Interviewer: The target is a collagen-like protein from Spirosoma, with this sequence: MSHLQGFSLTTYLVMCLLCFQQCQPKAGDPGPKGDTGANGAQGATGPAGSAGATGTANVQYSPWITTTFSGSSNVYVGIINALPITQDVLDKADIRIYWKDGDRVISLPYAETTGNTTLTVHVRFYVARIEVRLAYLLTPQQFRYVIIPGATLVGGRKGSVDYTDYEATRQTFNIPD

The starting design is a 73-residue minibinder: SPEEREAARKFKEKYGPDLYDAIVFFLKARKEFGELNPAEARKIITEQLASFGLAKPDDPVLQEFLKAALASQ

Predicted structure:
């Protein structure tokens, strides 16, 4: 008997996810908008195979992408065009996204409680796009995503860098400012 | 159309089915939401693929595929 501690169910769930890319629900669909123009200049400058990092040659990263938000009633969505996010990437890679907030870079998802209010900024990944989701409307914001292949090793081992630490991630993969 | 199928076949042969599906999904989503402008979509796709080193922007295999896919819209 192979491992019976739920691995079979997990395997089936992963296999099902591979088959359902076309059927994934679009959560937070704010209705059709003409937001394509805001993302028309999202040309990425981070080609695969950034030089100088051992074991990190296949990491891809976007430029800082200015994203606008639309919606109502505490559901606001920003769309980031992300053609490099194929189904294979969704299935196998670690996708990280960072929010440039003034002088700070914040790893998403983000939650902070100040007094009685909790601010959340969360994300959903789809083939070819990322949705950044908010409870209130913000002015345009800048985001960067990083696609880290599932077999990526840093220093000869997996998991040696905390990807929620943006500066550590940036240095590890030679991502420019 | 036969032209679209041939262009798609050449694209899949050179770039693989995953990138083909991502482009098709992108175009279908924009059409469903009434946001598909063919020139803008072609520019977005070309710039993103070039920026990520996934395709050269002037590659005829890419551009003939995009032309065919957008003409059928």
């Amino acid at each position: 008997m192979s491992h019976l501690q739920g691995f079979s169910l997990t395997t089936y769930l992963v296999m099902c996810l591979l088959c359902f890319q076309q059927c994934q629900p679009k959560a937070g669909d704010p209705g059709p908008k003409g937001d394509t123009g805001a993302n028309g200049a999202q040309g990425a400058t981070g080609p695969a195979g950034s030089a100088g990092a051992t074991g990190t040659a296949n990491v891809q990263y976007s430029p800082w992408i200015t994203t606008t938000f639309s919606g109502s009633s505490n559901v606001y969505v920003g769309i980031i065009n992300a053609l490099p996010i194929t189904q294979d990437v969704l299935d196998k890679a670690d996708i990280r996204i960072y929010w440039k907030d003034g002088d700070r870079v914040i790893s998403l998802p983000y939650a902070e409680t100040t007094g009685n209010t909790t601010l959340t900024v969360h994300v959903r990944f789809y083939v070819a796009r990322i949705e950044v989701r908010l409870a209130y409307l913000l002015t345009p914001q800048q985001f960067r995503y990083v696609i880290i292949p599932g077999a990526t090793l840093v220093g000869g081992r997996k998991g040696s860098v905390d990807y929620t630490d943006y500066e550590a991630t940036r240095q590890t993969f030679n991502i420019p400012d | 159309s036969p032209e679209e199928r041939e262009a798609a076949r050449k694209f899949k042969e050179k770039y693989g089915p995953d990138l083909y599906d991502a482009i098709v999904f992108f175009l279908k989503a924009r059409k469903e939401f009434g946001e598909l402008n063919p020139a803008e979509a072609r520019k977005i796709i070309t710039e993103q693929l070039a920026s990520f080193g996934l395709a050269k922007p002037d590659d005829p295999v890419l551009q003939e595929f995009l032309k065919a896919a957008l003409a059928s819209q």

Where do they meet?

Designer: The binder's second and third helices lie against strands and loops of the target. Binder F26, R30, I44 and Q48 gather around target N81 and L83, while D18 and A22 meet target T86. Binder F25 rests on target V127, and F52 and L54 sit by target P84. All structures and changes in binding here come from calculation, not experiment.

Interviewer: Taking the start as the reference, what does Q48I do in helix 3?

Designer: It is predicted to be strongly deleterious. The glutamine hydrogen-bonds to the backbone of target N81 and L83, and with isoleucine no reliable binding arrangement emerges. Isoleucine has no polar group to offer, so it probably leaves that backbone without a partner.

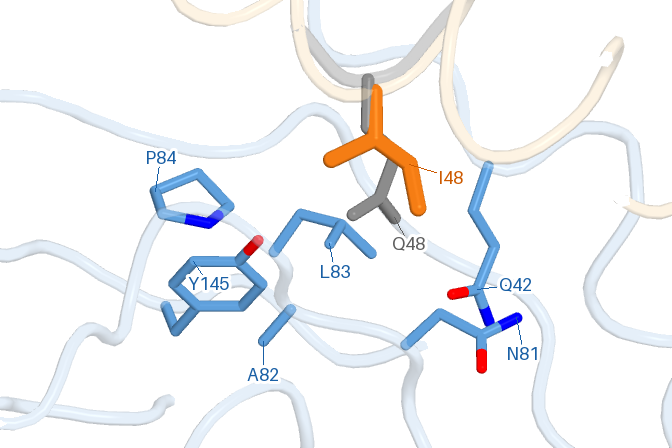
Q48I is overlaid on the earlier pose near target N81, A82 and L83, with the old side chain gray, the new one orange and target residues blue. The close-ups each come from a single predicted structure, whose polar contacts are dashed; only those that persist from model to model count as bonds in the text.

Interviewer: What about A29Y/G53K, in helix 2 and a loop?

Designer: The calculation favors the pair, which becomes the reference. The alanine has no lasting contact, whereas tyrosine reaches target R129, and an aromatic face suits arginine's flat side chain. Position 53 makes no consistent contact before or after. The binder also repositions, and its F52 gains a backbone hydrogen bond to target Q60. Tyrosine is the more obvious contributor, but this design cannot separate the replacements.

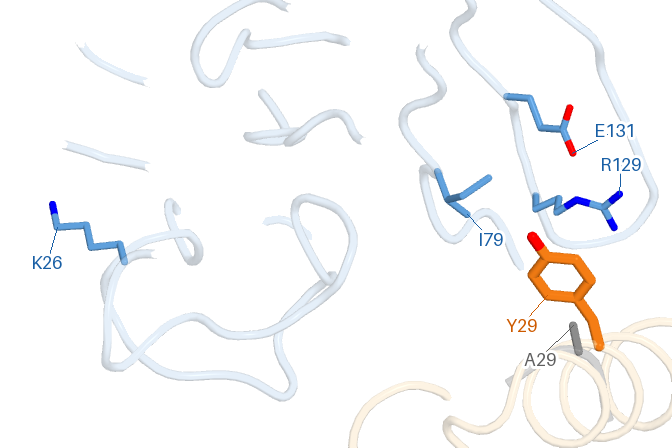
A29Y is shown with target I79, R129 and E131.

Interviewer: How does L19Y fare in helix 2?

Designer: It is disfavored. The leucine only grazes target L83 and T86. Tyrosine leans on T86, but the binder moves, losing the A22 contact with that threonine and the F52 hydrogen bond to target Q60. The new contact seems to cost more than it brings.

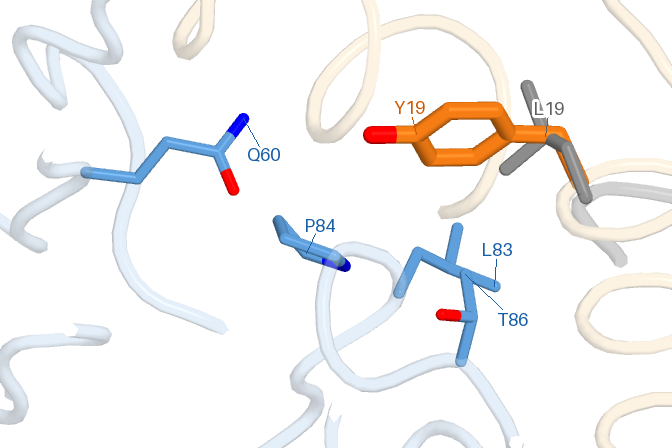
L19Y appears beside target L83, P84 and T86.

Interviewer: And Y29E?

Designer: That replacement is predicted to be highly deleterious. Glutamate keeps the tyrosine's contact with target R129 and adds a salt bridge, yet the binder shifts and its A22 leaves target T86. An exposed charge pair competes with water, and may be a poor substitute for a broad aromatic surface.

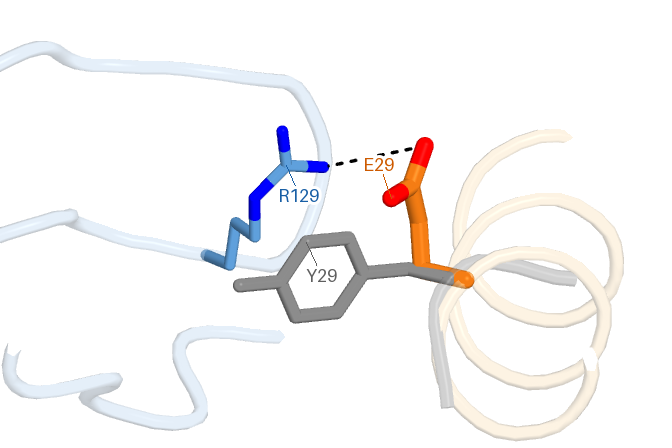
Y29E is drawn with target R129, the old binder overlaid on the new pose.

Interviewer: What happens with F26H, also in helix 2?

Designer: The calculation strongly disfavors it. Phenylalanine lies against target N81 and L83, while the histidine design has no dependable docking. Histidine keeps a ring but is smaller and more polar, which suggests that this spot needs a hydrophobic surface.

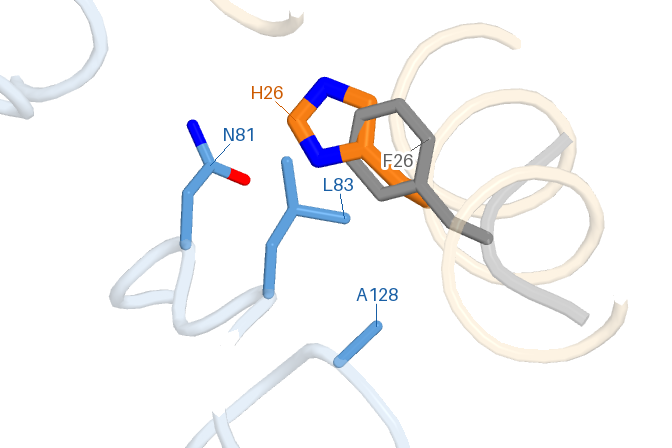
F26H is shown among target N81, L83 and A128.

Interviewer: Suppose the design carries L19N/Y29E.

Designer: It is predicted to be deleterious by a wide margin. Asparagine loses the leucine's light touch on target L83 and just brushes T86, while glutamate again pairs with target R129. In the altered pose, binder R30 gains a hydrogen bond to target N81, but the A22 contact and the F52 hydrogen bond disappear. Y29E is strongly disfavored alone, so the asparagine's share is unclear.

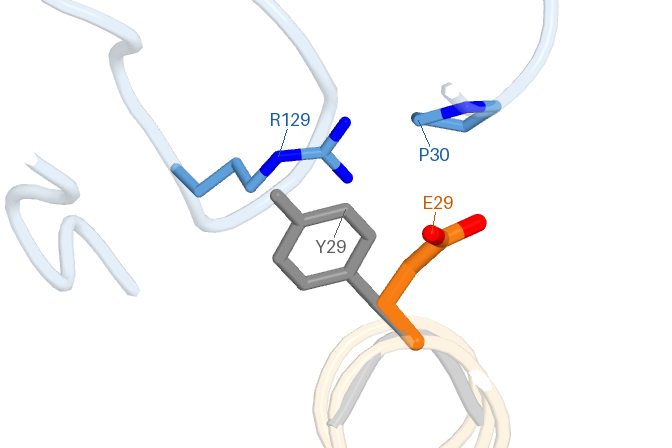
Y29E is drawn with target P30 and R129, the old binder overlaid on the new pose.

Interviewer: How about L19Q/F52K, across both helices?

Designer: This design is heavily disfavored, and its placement is uncertain. The leucine's contact is marginal, but the phenylalanine nestles among target Q60, Y61, S62, P84 and Y145. Putting a flexible, charged lysine in that partly aromatic patch is the likelier problem, though neither replacement is seen alone.

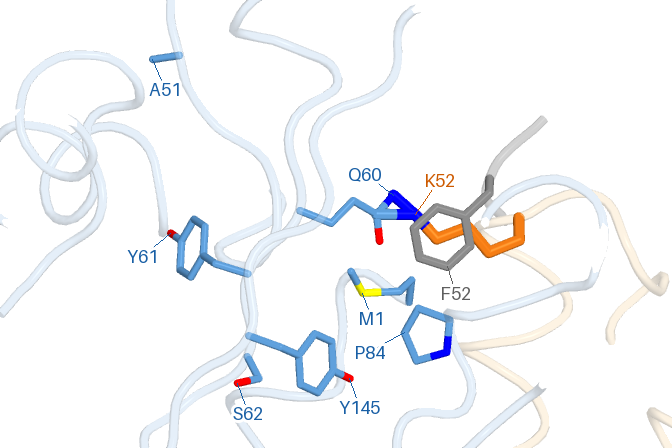
F52K is shown with target Q60, Y61, S62, P84 and Y145.

Interviewer: What comes of R30F/E40D, in helices 2 and 3?

Designer: The pair is predicted to be very deleterious. Arginine only skims target N81 in the reference, phenylalanine finds no stable partner, and neither acid at position 40 holds onto the target. The binder moves, but these contacts don't explain so large a loss.

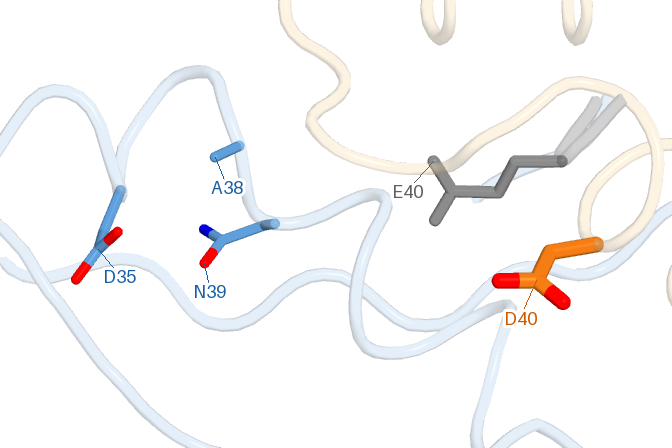
E40D appears near target D35, A38 and N39.

Interviewer: And L19Y/I44W?

Designer: Strongly disfavored by the calculation. The reference has leucine at the fringe of the site and isoleucine against target N81, while the variant cannot be placed with confidence. L19Y alone carries a smaller predicted penalty, so tryptophan probably adds to it, perhaps by crowding the area around N81.

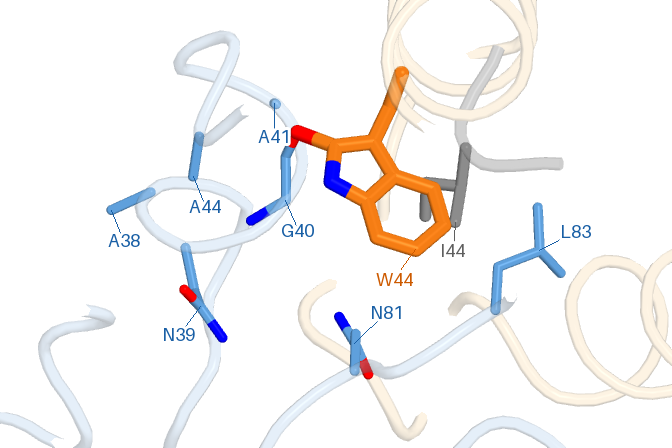
I44W is shown with target N81, L83 and the stretch from A38 to A41.

Interviewer: What does F26Q/L54S do, in helix 2 and the loop after helix 3?

Designer: It is predicted to be severely deleterious, with no trustworthy model of the complex. Polar side chains replace both the ring against target N81 and L83 and the leucine against target P84. That agrees with F26H in suggesting a need for hydrophobic contact, although the serine may contribute too.

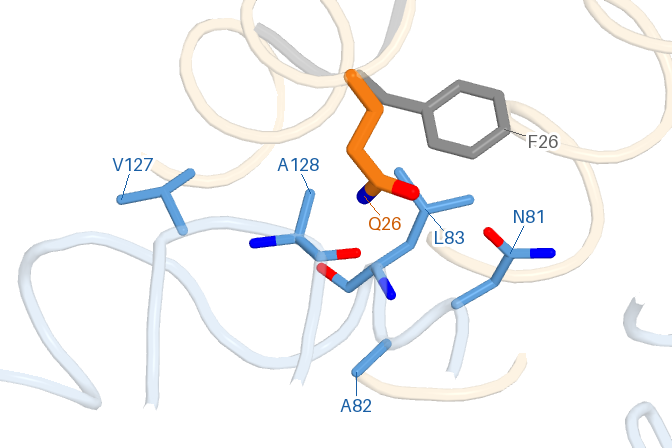
F26Q is overlaid on the earlier pose near target N81, L83 and V127.

Interviewer: What about reversing a charge in helix 3 with E47R?

Designer: The calculation disfavors it. Glutamate has no regular partner on the target, and arginine makes only glancing contact with target A38 and G40, neither of which offers an opposite charge. The binder resettles and its F52 loses the hydrogen bond to target Q60, which may account for the cost.

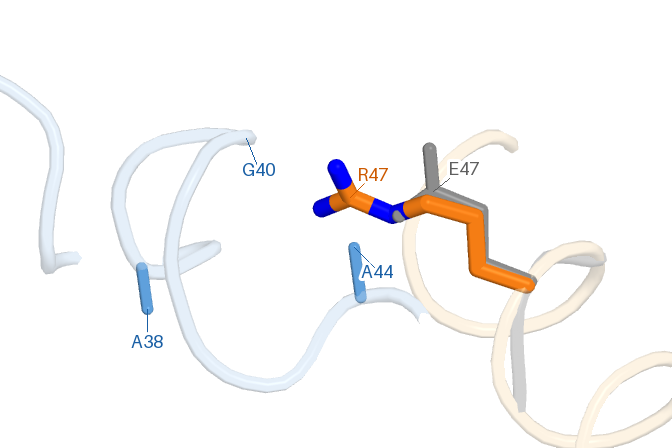
E47R is drawn with target A38, G40 and A44, the old binder overlaid on the new pose.

Interviewer: And I44A/E47Q in the same helix?

Designer: A strongly deleterious effect is predicted. Alanine gives up the isoleucine's contact with target N81, and position 47 stays out of contact. As the binder shifts, its Q48 trades packing against target N81 for A82, its L49 meets target L83, and the F52 hydrogen bond goes. Lost bulk at position 44 is a plausible cause, but it is not isolated.

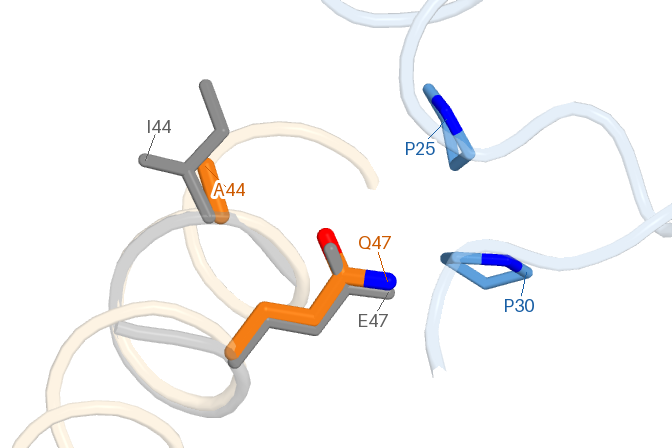
I44A/E47Q is drawn with target P25 and P30, the old binder overlaid on the new pose.

Interviewer: How does A22L/E47P compare?

Designer: It is sharply disfavored, and no convincing bound arrangement remains. The small alanine fits against target T86, where leucine may be too large. The glutamate has no contact to lose, but proline could distort helix 3 right beside binder Q48. Either could be responsible.

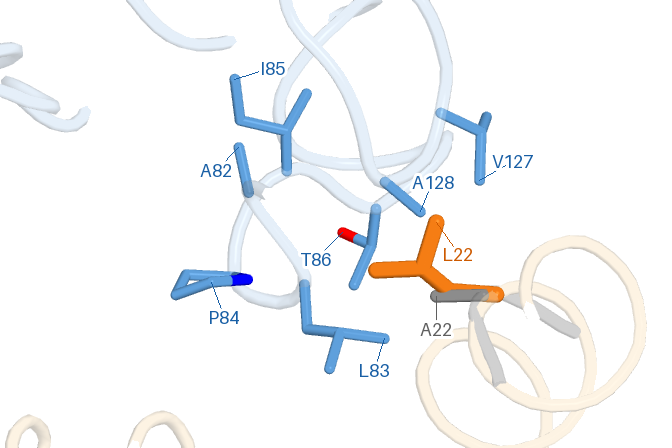
A22L is overlaid on the earlier pose near target L83, I85, T86 and V127.

Interviewer: What is the result of R30Q in helix 2?

Designer: It is predicted to be beneficial, and this design becomes the reference. Where arginine hardly reaches target N81, glutamine forms a hydrogen bond with it. The shorter, neutral amide can both donate and accept, which seems to suit the asparagine. Binder Q48 stops packing against N81 but keeps its backbone hydrogen bonds.

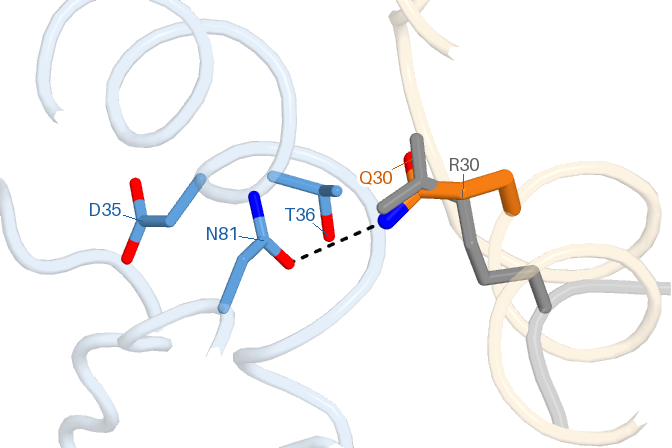
R30Q is shown with target D35, T36 and N81.

Interviewer: And D18S, in that helix too?

Designer: That is predicted to be neutral, so the reference stands. Aspartate touches target T86 and sits near the like charge of target D88. Serine keeps the T86 contact and hydrogen-bonds to D88. This looks like better chemistry, and the contacts don't explain why no clear gain follows.

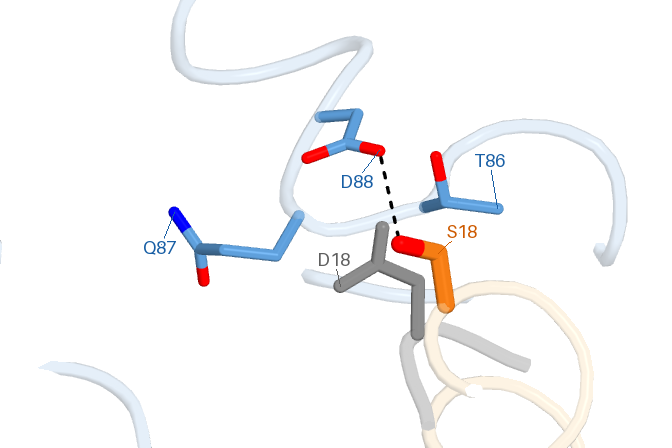
D18S appears beside target T86, Q87 and D88.

Interviewer: Which design is best overall?

Designer: The one carrying A29Y/R30Q/G53K, which the calculation strongly favors over the start and models with a confident interface: SPEEREAARKFKEKYGPDLYDAIVFFLKYQKEFGELNPAEARKIITEQLASFKLAKPDDPVLQEFLKAALASQ

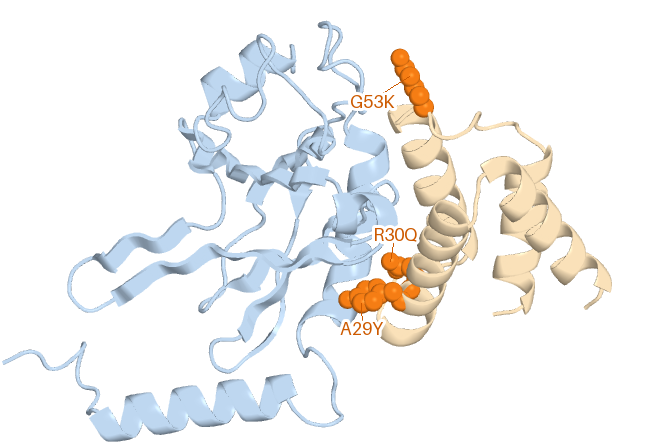
The whole final complex shows the target in pale blue, the binder in pale orange and the side chains that differ from the start as orange spheres.

Interviewer: So what does this target want from a binder?

Designer: The predictions favor hydrophobic and polar contacts together around target N81 and L83. Binder F26 supplies the nonpolar ring, Q48 bonds to the target backbone, and Q30 bonds to N81. They also favor tyrosine at binder position 29, against target I79 and R129. With less certainty, because the evidence comes from paired replacements, they support keeping binder F52 in the patch around target Y61, P84 and Y145, L54 against P84, a small A22 by T86, and isoleucine at position 44.

They argue against polar residues at binder position 26, isoleucine at 48, glutamate at 29, tyrosine at 19 and arginine at 47. Proline in helix 3 is also best avoided. An added salt bridge or hydrogen bond does not guarantee better predicted binding, so each new contact has to be weighed against what the rest of the interface loses.